# A 92-residue minibinder against an ATP-binding cassette protein

Target, an ATP-binding cassette domain-containing protein from uncultured Chryseobacterium sp.: MSRLHADSITKSFNEQKVLGDVCLICDTGSVTGLLGRNGTGKSTLMKIISGTVKGDSQFIRVDDKVMISQPDRRGNLSYLPQHSFLPREVKVKNLIPLFCLPESAVQLSGLSLIQPFLHETVRSLSGGEKRLVEVLLILYGDSKFILLDEPFSGLSPKTTEVIKGLIREQSRQKGIIISDHRFRDVLDEQDFDQPFFAAGKAPDRFVKERLNQR

Starting design: DDDEEDEEMIETMARVLREIIEVLKDRYKDTDPEVIEKLDRIEDILDSDSDEETVLEAVEMLDIIIDEYDANSPHSEIFSYMLRRAKRMLAQ

In silico complex, binder last:
């Protein structure tokens, strides 16, 4: 079991405070729901943890290793951004080895959910199909902790339920943080083991809820 | 056939490299002409030949550029991951 500890995270943009002293703990074997409306700092928090944005203050570690730079995060943290990132002129089957180690690549390629797209180029996929592929490539990667920023955006309800099941399965070996601004419409309480509200309401309340959930 | 699959994967890597270069050129075109020159050089290498050795060289050059200039962008971690995977596969 490994633990991600993100502590004392603050961030302002143009003098607007976005994160005001955030503490988040996530263990492998669990799914954390990062919940709240757009503009509450969910993406900013995920980007600071994954290292693509630098906080005004931050302390981030996985077990005893402090995450200071991108090399520290390799093998520990991966982030699914909200906007599209896949190369367009390549077949899906050929992207899988570029995102996944061989064992996971076999597992991912065997999923009925991705089978119809393996021989398609990314350019030929719909927006929802591209998002599905993006989610799977990041989810099946080799990092201990996976941060999924709005992973269900653009997915059908049926596809969303399948992906939720895969997230739960992968969480047995990984710590997974998912964000969603429409959590009342997309997520149920059983889709994550603990909620976290990025607005930073009641850090003591959050600590109590996490202890009570153990 | 193993040779056909290897050639397809090398072609895929070359296409991925060109798309990464396009993203980076757009990001740095108005701020860092030195980066654009380096990216142009990699593009020239890929345009001349897309064999395994050329692609490996391009992967290594692009990884260095991302580490030096683009380490904190939203896509840089994904790009770096793909490049490290590609490098490992080509070095076998």
């Amino acid at each position: 079991m490994s633990r991600l500890h993100a502590d004392s995270i603050t961030k302002s943009f143009n003098e607007q405070k976005v994160l005001g002293d955030v503490c988040l703990i996530c263990d492998t074997g669990s799914v954390t729901g990062l919940l709240g409306r757009n503009g509450t700092g969910k993406s900013t928090l995920m980007k600071i943890i994954s290292g693509t944005v630098k906080g005004d203050s931050q302390f981030i570690r996985v077990d005893d290793k402090v995450m200071i730079s991108q090399p520290d995060r390799r093998g520990n943290l991966s982030y699914l951004p909200q906007h599209s990132f896949l190369p367009r002129e390549v077949k899906v089957k050929n992207l899988i080895p570029l995102f996944c180690l061989p064992e996971s690549a076999v597992q991912l390629s065997g999923l009925s959910l991705i089978q119809p797209f393996l021989h398609e180029t990314v350019r030929s996929l719909s927006g929802g199909e591209k998002r599905l592929v993006e989610v799977l490539l990041i989810l099946y990667g080799d990092s201990k902790f996976i941060l999924l920023d709005e992973p269900f955006s653009g997915l059908s309800p049926k596809t969303t339920e399948v992906i939720k099941g895969l997230i739960r399965e992968q969480s047995r070996q990984k710590g997974i943080i998912i964000s969603d601004h429409r959590f009342r419409d997309v997520l149920d309480e059983q889709d994550f083991d603990q909620p976290f509200f990025a607005a930073g309401k009641a850090p003591d309340r959050f600590v109590k809820e996490r202890l009570n959930q153990r | 056939d193993d040779d056909e699959e290897d050639e397809e994967m090398i072609e895929t890597m070359a296409r991925v490299l060109r798309e990464i270069i396009e993203v980076l050129k757009d990001r740095y075109k108005d701020t860092d002409p030195e980066v654009i020159e380096k990216l142009d050089r990699i593009e020239d290498i890929l345009d001349s030949d897309s064999d395994e050795e050329t692609v490996l060289e391009a992967v290594e050059m692009l990884d260095i550029i991302i580490d030096e200039y683009d380490a904190n962008s939203p896509h840089s971690e994904i790009f770096s991951y793909m490049l490290r995977r590609a490098k490992r596969m080509l070095a076998q």

Binder helix 1 lay along the target's Pro87–Leu98 stretch, pairing charges with Lys91 and Lys93. Binder helix 4 covered a hydrophobic patch of target Pro81, Phe85, Leu98 and Phe99, with Arg74 and Asp142 nearby.

All structures and binding changes here were computed, and none was measured. Swapped residues belong to the binder, and their contact partners to the target.

## Helix 4 and the hydrophobic patch

The first mutant combined p.Tyr81Phe and p.Met82Arg. Tyr81 had hydrogen-bonded to Asp142 and the Phe99 backbone, while Met82 rested on Leu98 and Phe99. The predicted verdict was strongly destabilizing for binding. Phe81 touched Arg74 instead, and Arg82 kept methionine's partners, probably at the cost of burying a charge.

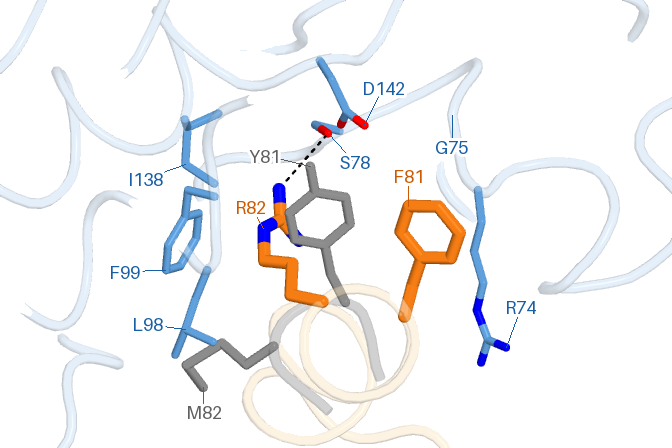
Swaps p.Tyr81Phe and p.Met82Arg near target Leu98, Phe99 and Asp142, with old side chains gray, new ones orange and target residues blue. Only one of the repeated predictions is pictured each time, with dashes for its possible hydrogen bonds; the discussion ignores those that don't recur across predictions.

Next, p.Ala71Pro changed a loop residue without stable contacts, and p.Ile78His replaced one nestled against Pro81, Phe85 and Phe99. For predicted binding, the pair was very harmful. Binder Pro71 grazed Gln70. His78 hydrogen-bonded to the Tyr79 backbone but retained only Phe85 from the patch, suggesting that this site preferred a nonpolar side chain.

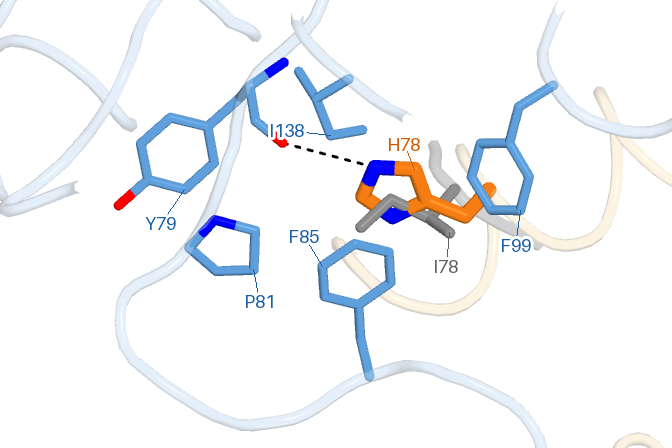
Swap p.Ile78His with target Tyr79, Pro81, Phe85 and Phe99.

## Helix 1 and the flanks of helix 4

The swaps p.Glu8Gln and p.Asp67Glu followed. Glu8 had formed salt bridges with Lys91 and Lys93 and a hydrogen bond with Asn94; Asp67 had only brushed Arg74. Relative to the running best, the mutant seemed to strongly disfavor the modelled complex. Gln8 scarcely reached Lys93, Glu67 had no lasting partner, and binder Met9 and Thr12 lost packing. Removing the charge plausibly loosened helix 1.

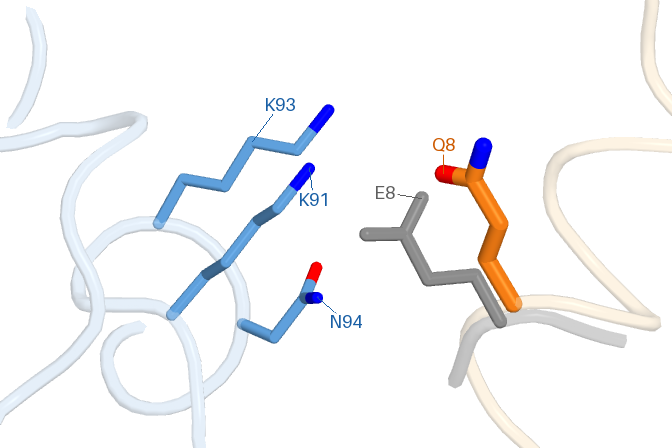
Swap p.Glu8Gln with target Lys91, Lys93 and Asn94.

In p.Arg15His with p.Arg85Lys, both arginines had bonded to target backbone: Arg15 at Glu89, and Arg85 at Pro97 while also lying against Leu98. The takeaway was that predicted binding deteriorated. The pose shifted, with His15 against Val90 and Lys85 hardly touching Pro97. Neither replacement apparently matched arginine's reach and hydrogen bonding.

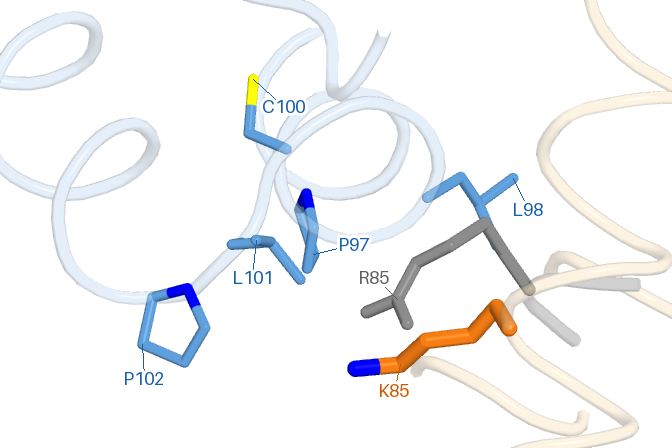
Swap p.Arg85Lys with target Pro97 and Leu98.

Another mutant joined p.Asn72Thr, at a marginal contact with Gly51 and Thr52, to p.Tyr81Gln, at the Phe99 and Asp142 contact. Introduced into this binder, they were a neutral change for computed binding. Thr72 stayed marginal. Gln81 kept the Phe99 backbone bond, and binder Glu77 gained a salt bridge with Arg74, so the ring and its Asp142 contact seemed dispensable here.

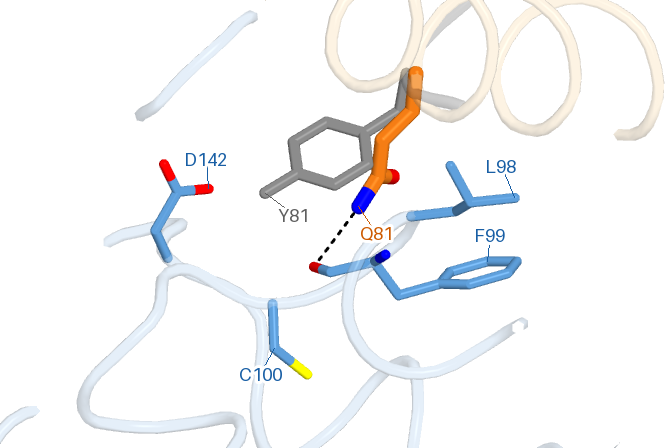
Swap p.Tyr81Gln with target Phe99 and Asp142.

The pair p.Glu8Arg and p.Arg15Asn altered the residues holding the two lysines and the Glu89 backbone. The modelled effect on binding was severely destabilizing. No reliable pose emerged, so contacts could not explain it, although repulsion between Arg8 and the lysines was plausible.

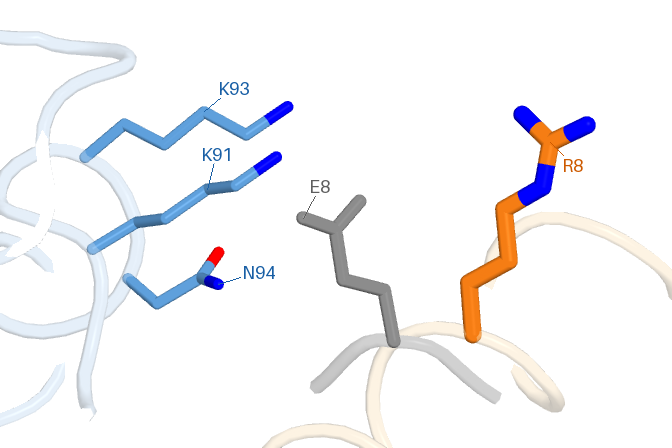
Swap p.Glu8Arg with target Lys91, Lys93 and Asn94.

Then p.Asn72Thr returned with p.Glu77Leu, whose glutamate had skimmed Thr52 and Gln70. For binding, this combination was predicted to be harmful. Thr72 settled against Thr52 and binder Leu77 against Tyr79, but binder His75 lost Phe85 and Ile78 lost Pro81. The leucine may have drawn helix 4 off its patch.

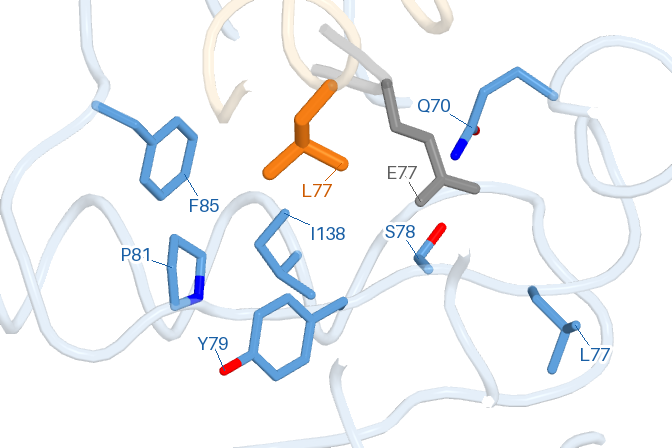
Swap p.Glu77Leu with target Gln70, Tyr79, Pro81 and Phe85.

## The Pro87 loop and neighboring surfaces

The swaps p.Val16Met and p.Glu19Arg changed two residues resting on Pro87; Glu19 had also hydrogen-bonded to the Arg88 and Glu89 backbone. Against the running best, they seemed to heavily disfavor complex formation in the prediction. The binder could not be placed with confidence. Methionine may have crowded the loop, and arginine could not accept backbone hydrogen bonds as glutamate could.

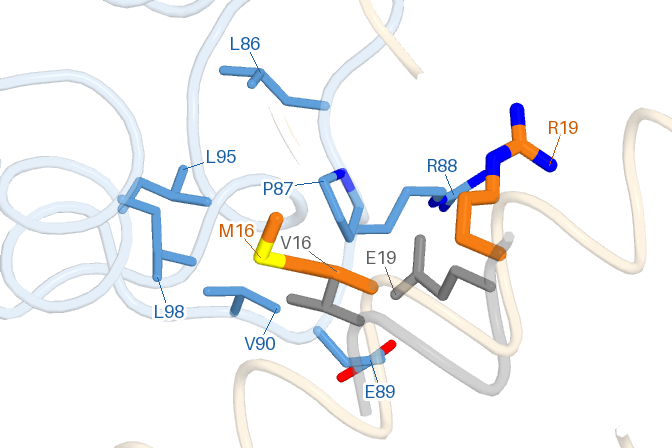
Swaps p.Val16Met and p.Glu19Arg with target Pro87, Arg88 and Glu89.

With p.Glu8Asp and p.Val16Ser, the lysines' partner was shortened and the Pro87 contact made polar. Here, computed binding deteriorated sharply, and the pose was again uncertain. Aspartate kept the charge, so shorter reach, lost valine packing or both may have mattered.

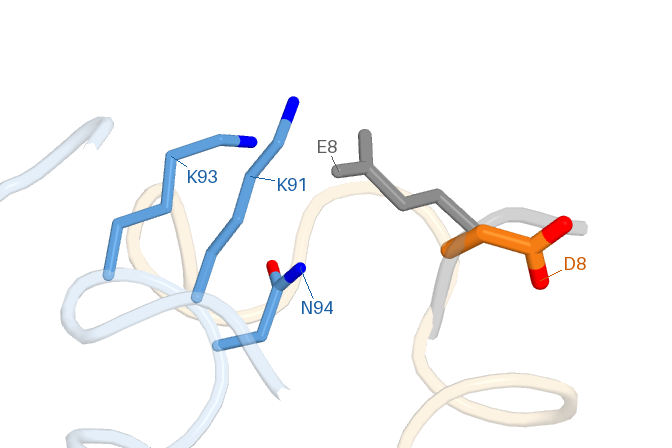
Swap p.Glu8Asp, overlaid on the running best's pose, with target Lys91, Lys93 and Asn94.

The next mutant coupled p.Glu19Thr, at the loop's backbone bonds, with p.Glu77Leu, at the faint Thr52 and Gln70 contact. Together they were a predicted setback for binding. Thr19 kept only Pro87, which binder Val16 no longer touched. Binder Leu77 packed against target Ser50, Gln70, Arg73 and Leu77, apparently without making up for the weakened grip on the loop.

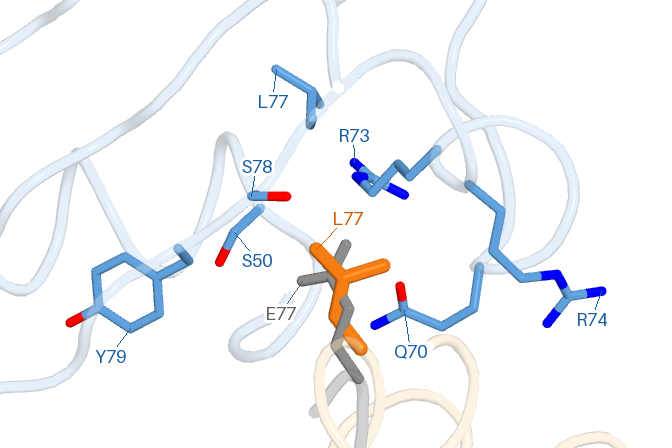
Swap p.Glu77Leu with target Ser50, Gln70, Arg73 and Leu77.

## The lysine pair and Asn94

The swap p.Glu8Gln, at the lysine pair, recurred with p.Met9Phe, where methionine had lain against Asn94 and Leu98. The computed verdict was destabilizing for binding. Gln8 held no persistent contact and Phe9 just grazed Leu98, so the rigid ring apparently did not compensate for the missing salt bridges.

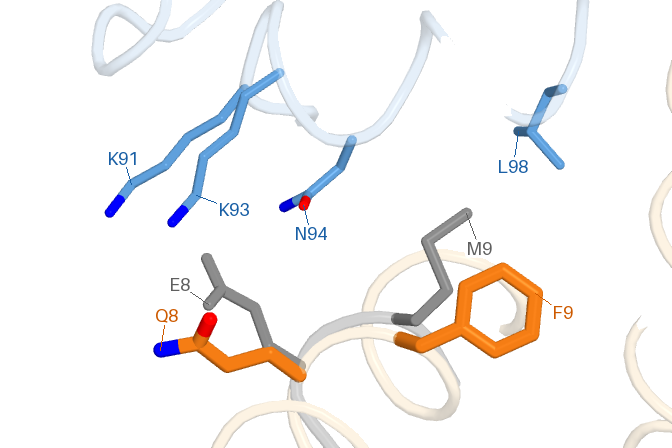
Swaps p.Glu8Gln and p.Met9Phe with target Lys91, Lys93, Asn94 and Leu98.

Next, p.Glu8Asn altered the same acidic residue, while p.Ala71Tyr enlarged one with no regular partner. For modelled binding, the change was harmful. Neither new side chain engaged the target consistently, and binder Met9 and Thr12 lost packing, again suggesting that Glu8 secured helix 1.

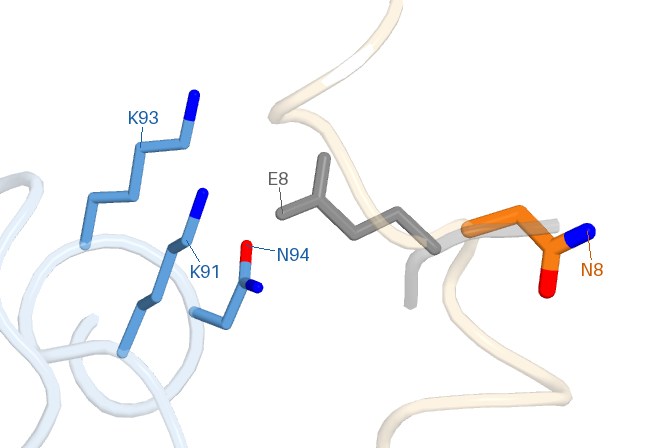
Swap p.Glu8Asn with target Lys91, Lys93 and Asn94.

## The loop before helix 4 and both contact helices

The swap p.Pro74Glu replaced a light Thr52 contact, and p.Tyr81Arg replaced the partner of Phe99 and Asp142. Relative to the running best, still the starting design, the mutant seemed to favor the predicted complex, and both swaps were carried forward. Glu74 packed on Thr52 and formed a salt bridge with Lys47. Arg81 lay against Phe99, hydrogen-bonded to Ser78 and paired with Asp142. Complementary charges probably helped, though neither swap was tested alone.

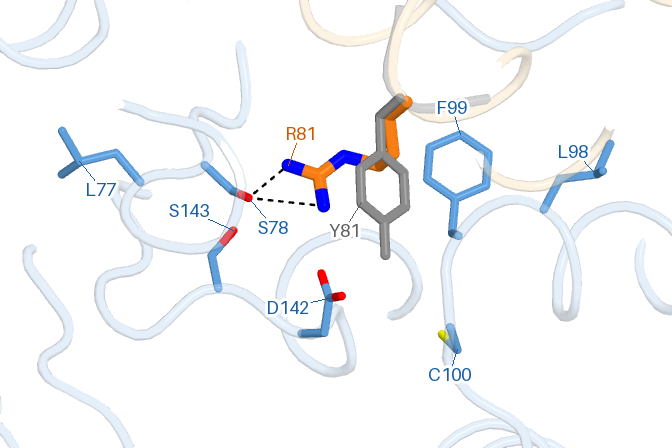
Swap p.Tyr81Arg with target Ser78, Phe99 and Asp142.

On that background, p.Val16Glu changed the Pro87 contact and p.Ser73Gly a slight contact with Thr52. The takeaway was a steep fall in predicted binding. Without a dependable pose the cause stayed open, but a charge against proline and a more flexible loop were both candidates.

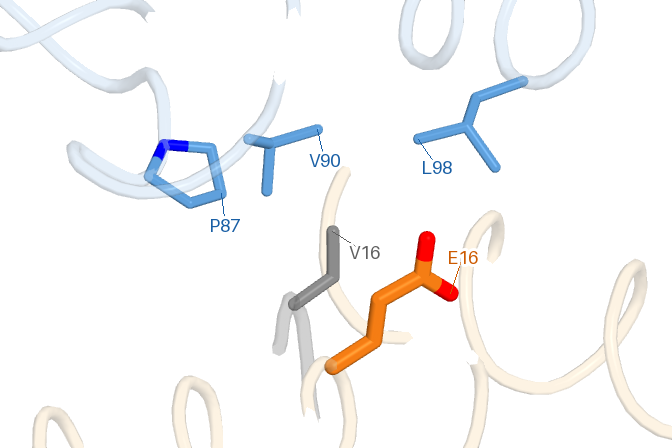
Swap p.Val16Glu with target Pro87, Val90 and Leu98.

Then came p.Thr12Ser and p.Ser76Tyr. Thr12 had touched Val90 and hydrogen-bonded to Asn94, whereas Ser76 had no stable partner. Introduced together, they were an improvement for computed binding and became the running best. Ser12 kept Asn94 but released Val90. Tyr76 packed against target Gln70 and Pro71 and hydrogen-bonded to Arg74, while the backbone of binder Ala71 and Ser73 bonded to Gln70. This wider footprint was a likely reason, although the swaps were not separated.

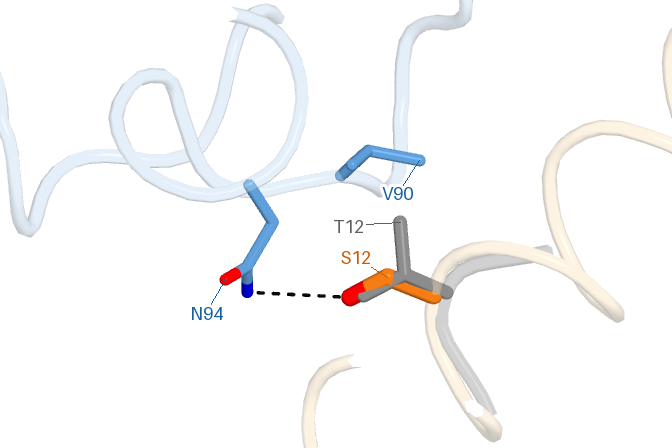
Swap p.Thr12Ser with target Val90 and Asn94.

The swaps p.Ala71Pro and p.Asn72Asp changed that Gln70-bonded alanine and a neighbor that brushed Thr52 and Gln70. The predicted verdict was neutral for binding, and neither was kept. Both positions retained their contacts, probably because these depended little on the side chains. Proline's tolerance here also pointed toward His78 in the earlier loss, albeit on a different background.

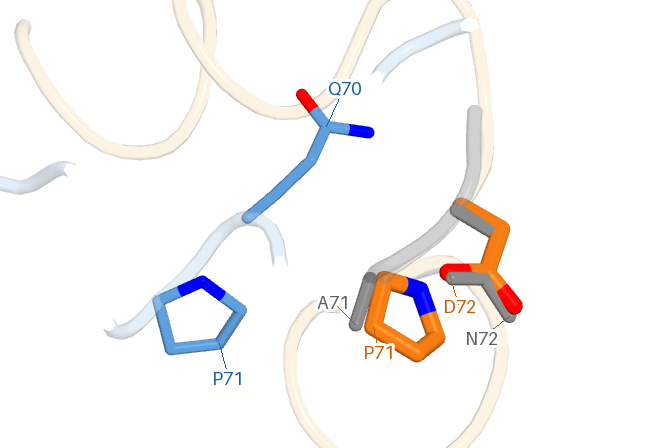
Swaps p.Ala71Pro and p.Asn72Asp with target Gln70 and Pro71.

The pair p.Tyr76Lys and p.Arg85Tyr replaced the ring against Gln70 and Pro71 and the arginine that now bonded to the Pro97 and Cys100 backbone. For binding, this was predicted to be highly harmful. The pose moved, Lys76 found no lasting partner, and Tyr85 packed on Pro97 and Leu98 without the hydrogen bonds. Helix 4 had plausibly lost support at both ends.

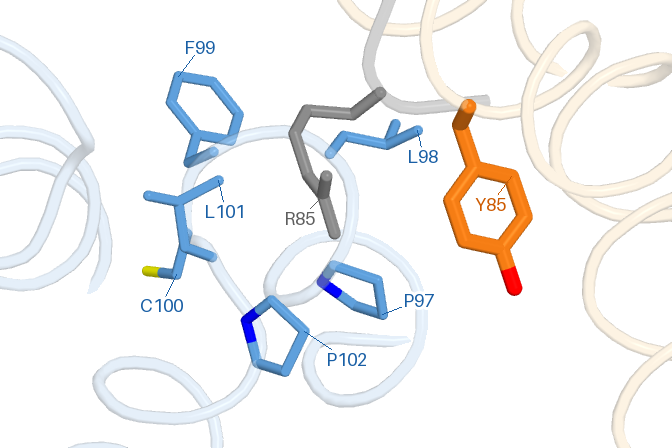
Swap p.Arg85Tyr with target Pro97, Leu98 and Cys100.

## What the target wanted

The best design carried p.Thr12Ser, p.Pro74Glu, p.Ser76Tyr and p.Tyr81Arg, with a confidently modelled interface and better predicted binding than the start.

Final sequence: DDDEEDEEMIESMARVLREIIEVLKDRYKDTDPEVIEKLDRIEDILDSDSDEETVLEAVEMLDIIIDEYDANSEHYEIFSRMLRRAKRMLAQ

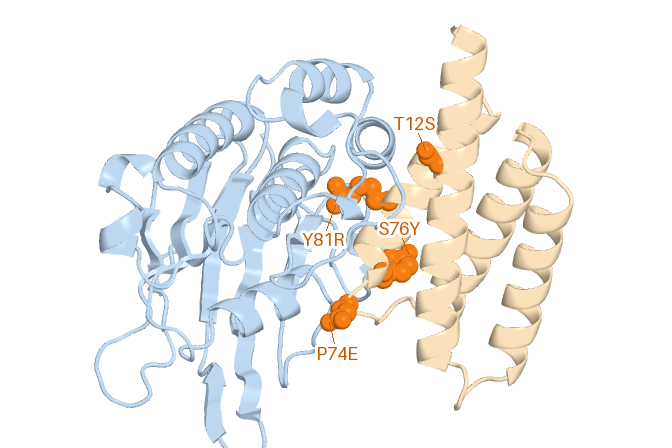
The final complex, with the target pale blue, the binder pale orange and side chains differing from the start as orange spheres.

On binder helix 1, the predictions favored Glu8 against the target's lysines, a small hydroxyl side chain at 12 for Asn94, compact Val16 on Pro87, and Glu19 for the loop backbone. On helix 4, they favored nonpolar Ile78 and Met82 over the hydrophobic patch, Tyr76 against target Gln70 and Pro71, and Arg85 for backbone hydrogen bonds.

Binder position 81 seemed to suit a long hydrogen-bonding side chain. Arg81 and Glu74 were favored together, but their salt bridges did not persist in the final model, so those charge pairs remained tentative.

Because every swap had a companion, individual preferences were inferences. The predictions argued against replacing binder Glu8 or Val16, putting polar residues at 78 or 82, introducing leucine at 77, and giving up the backbone bonds of Glu19 or Arg85.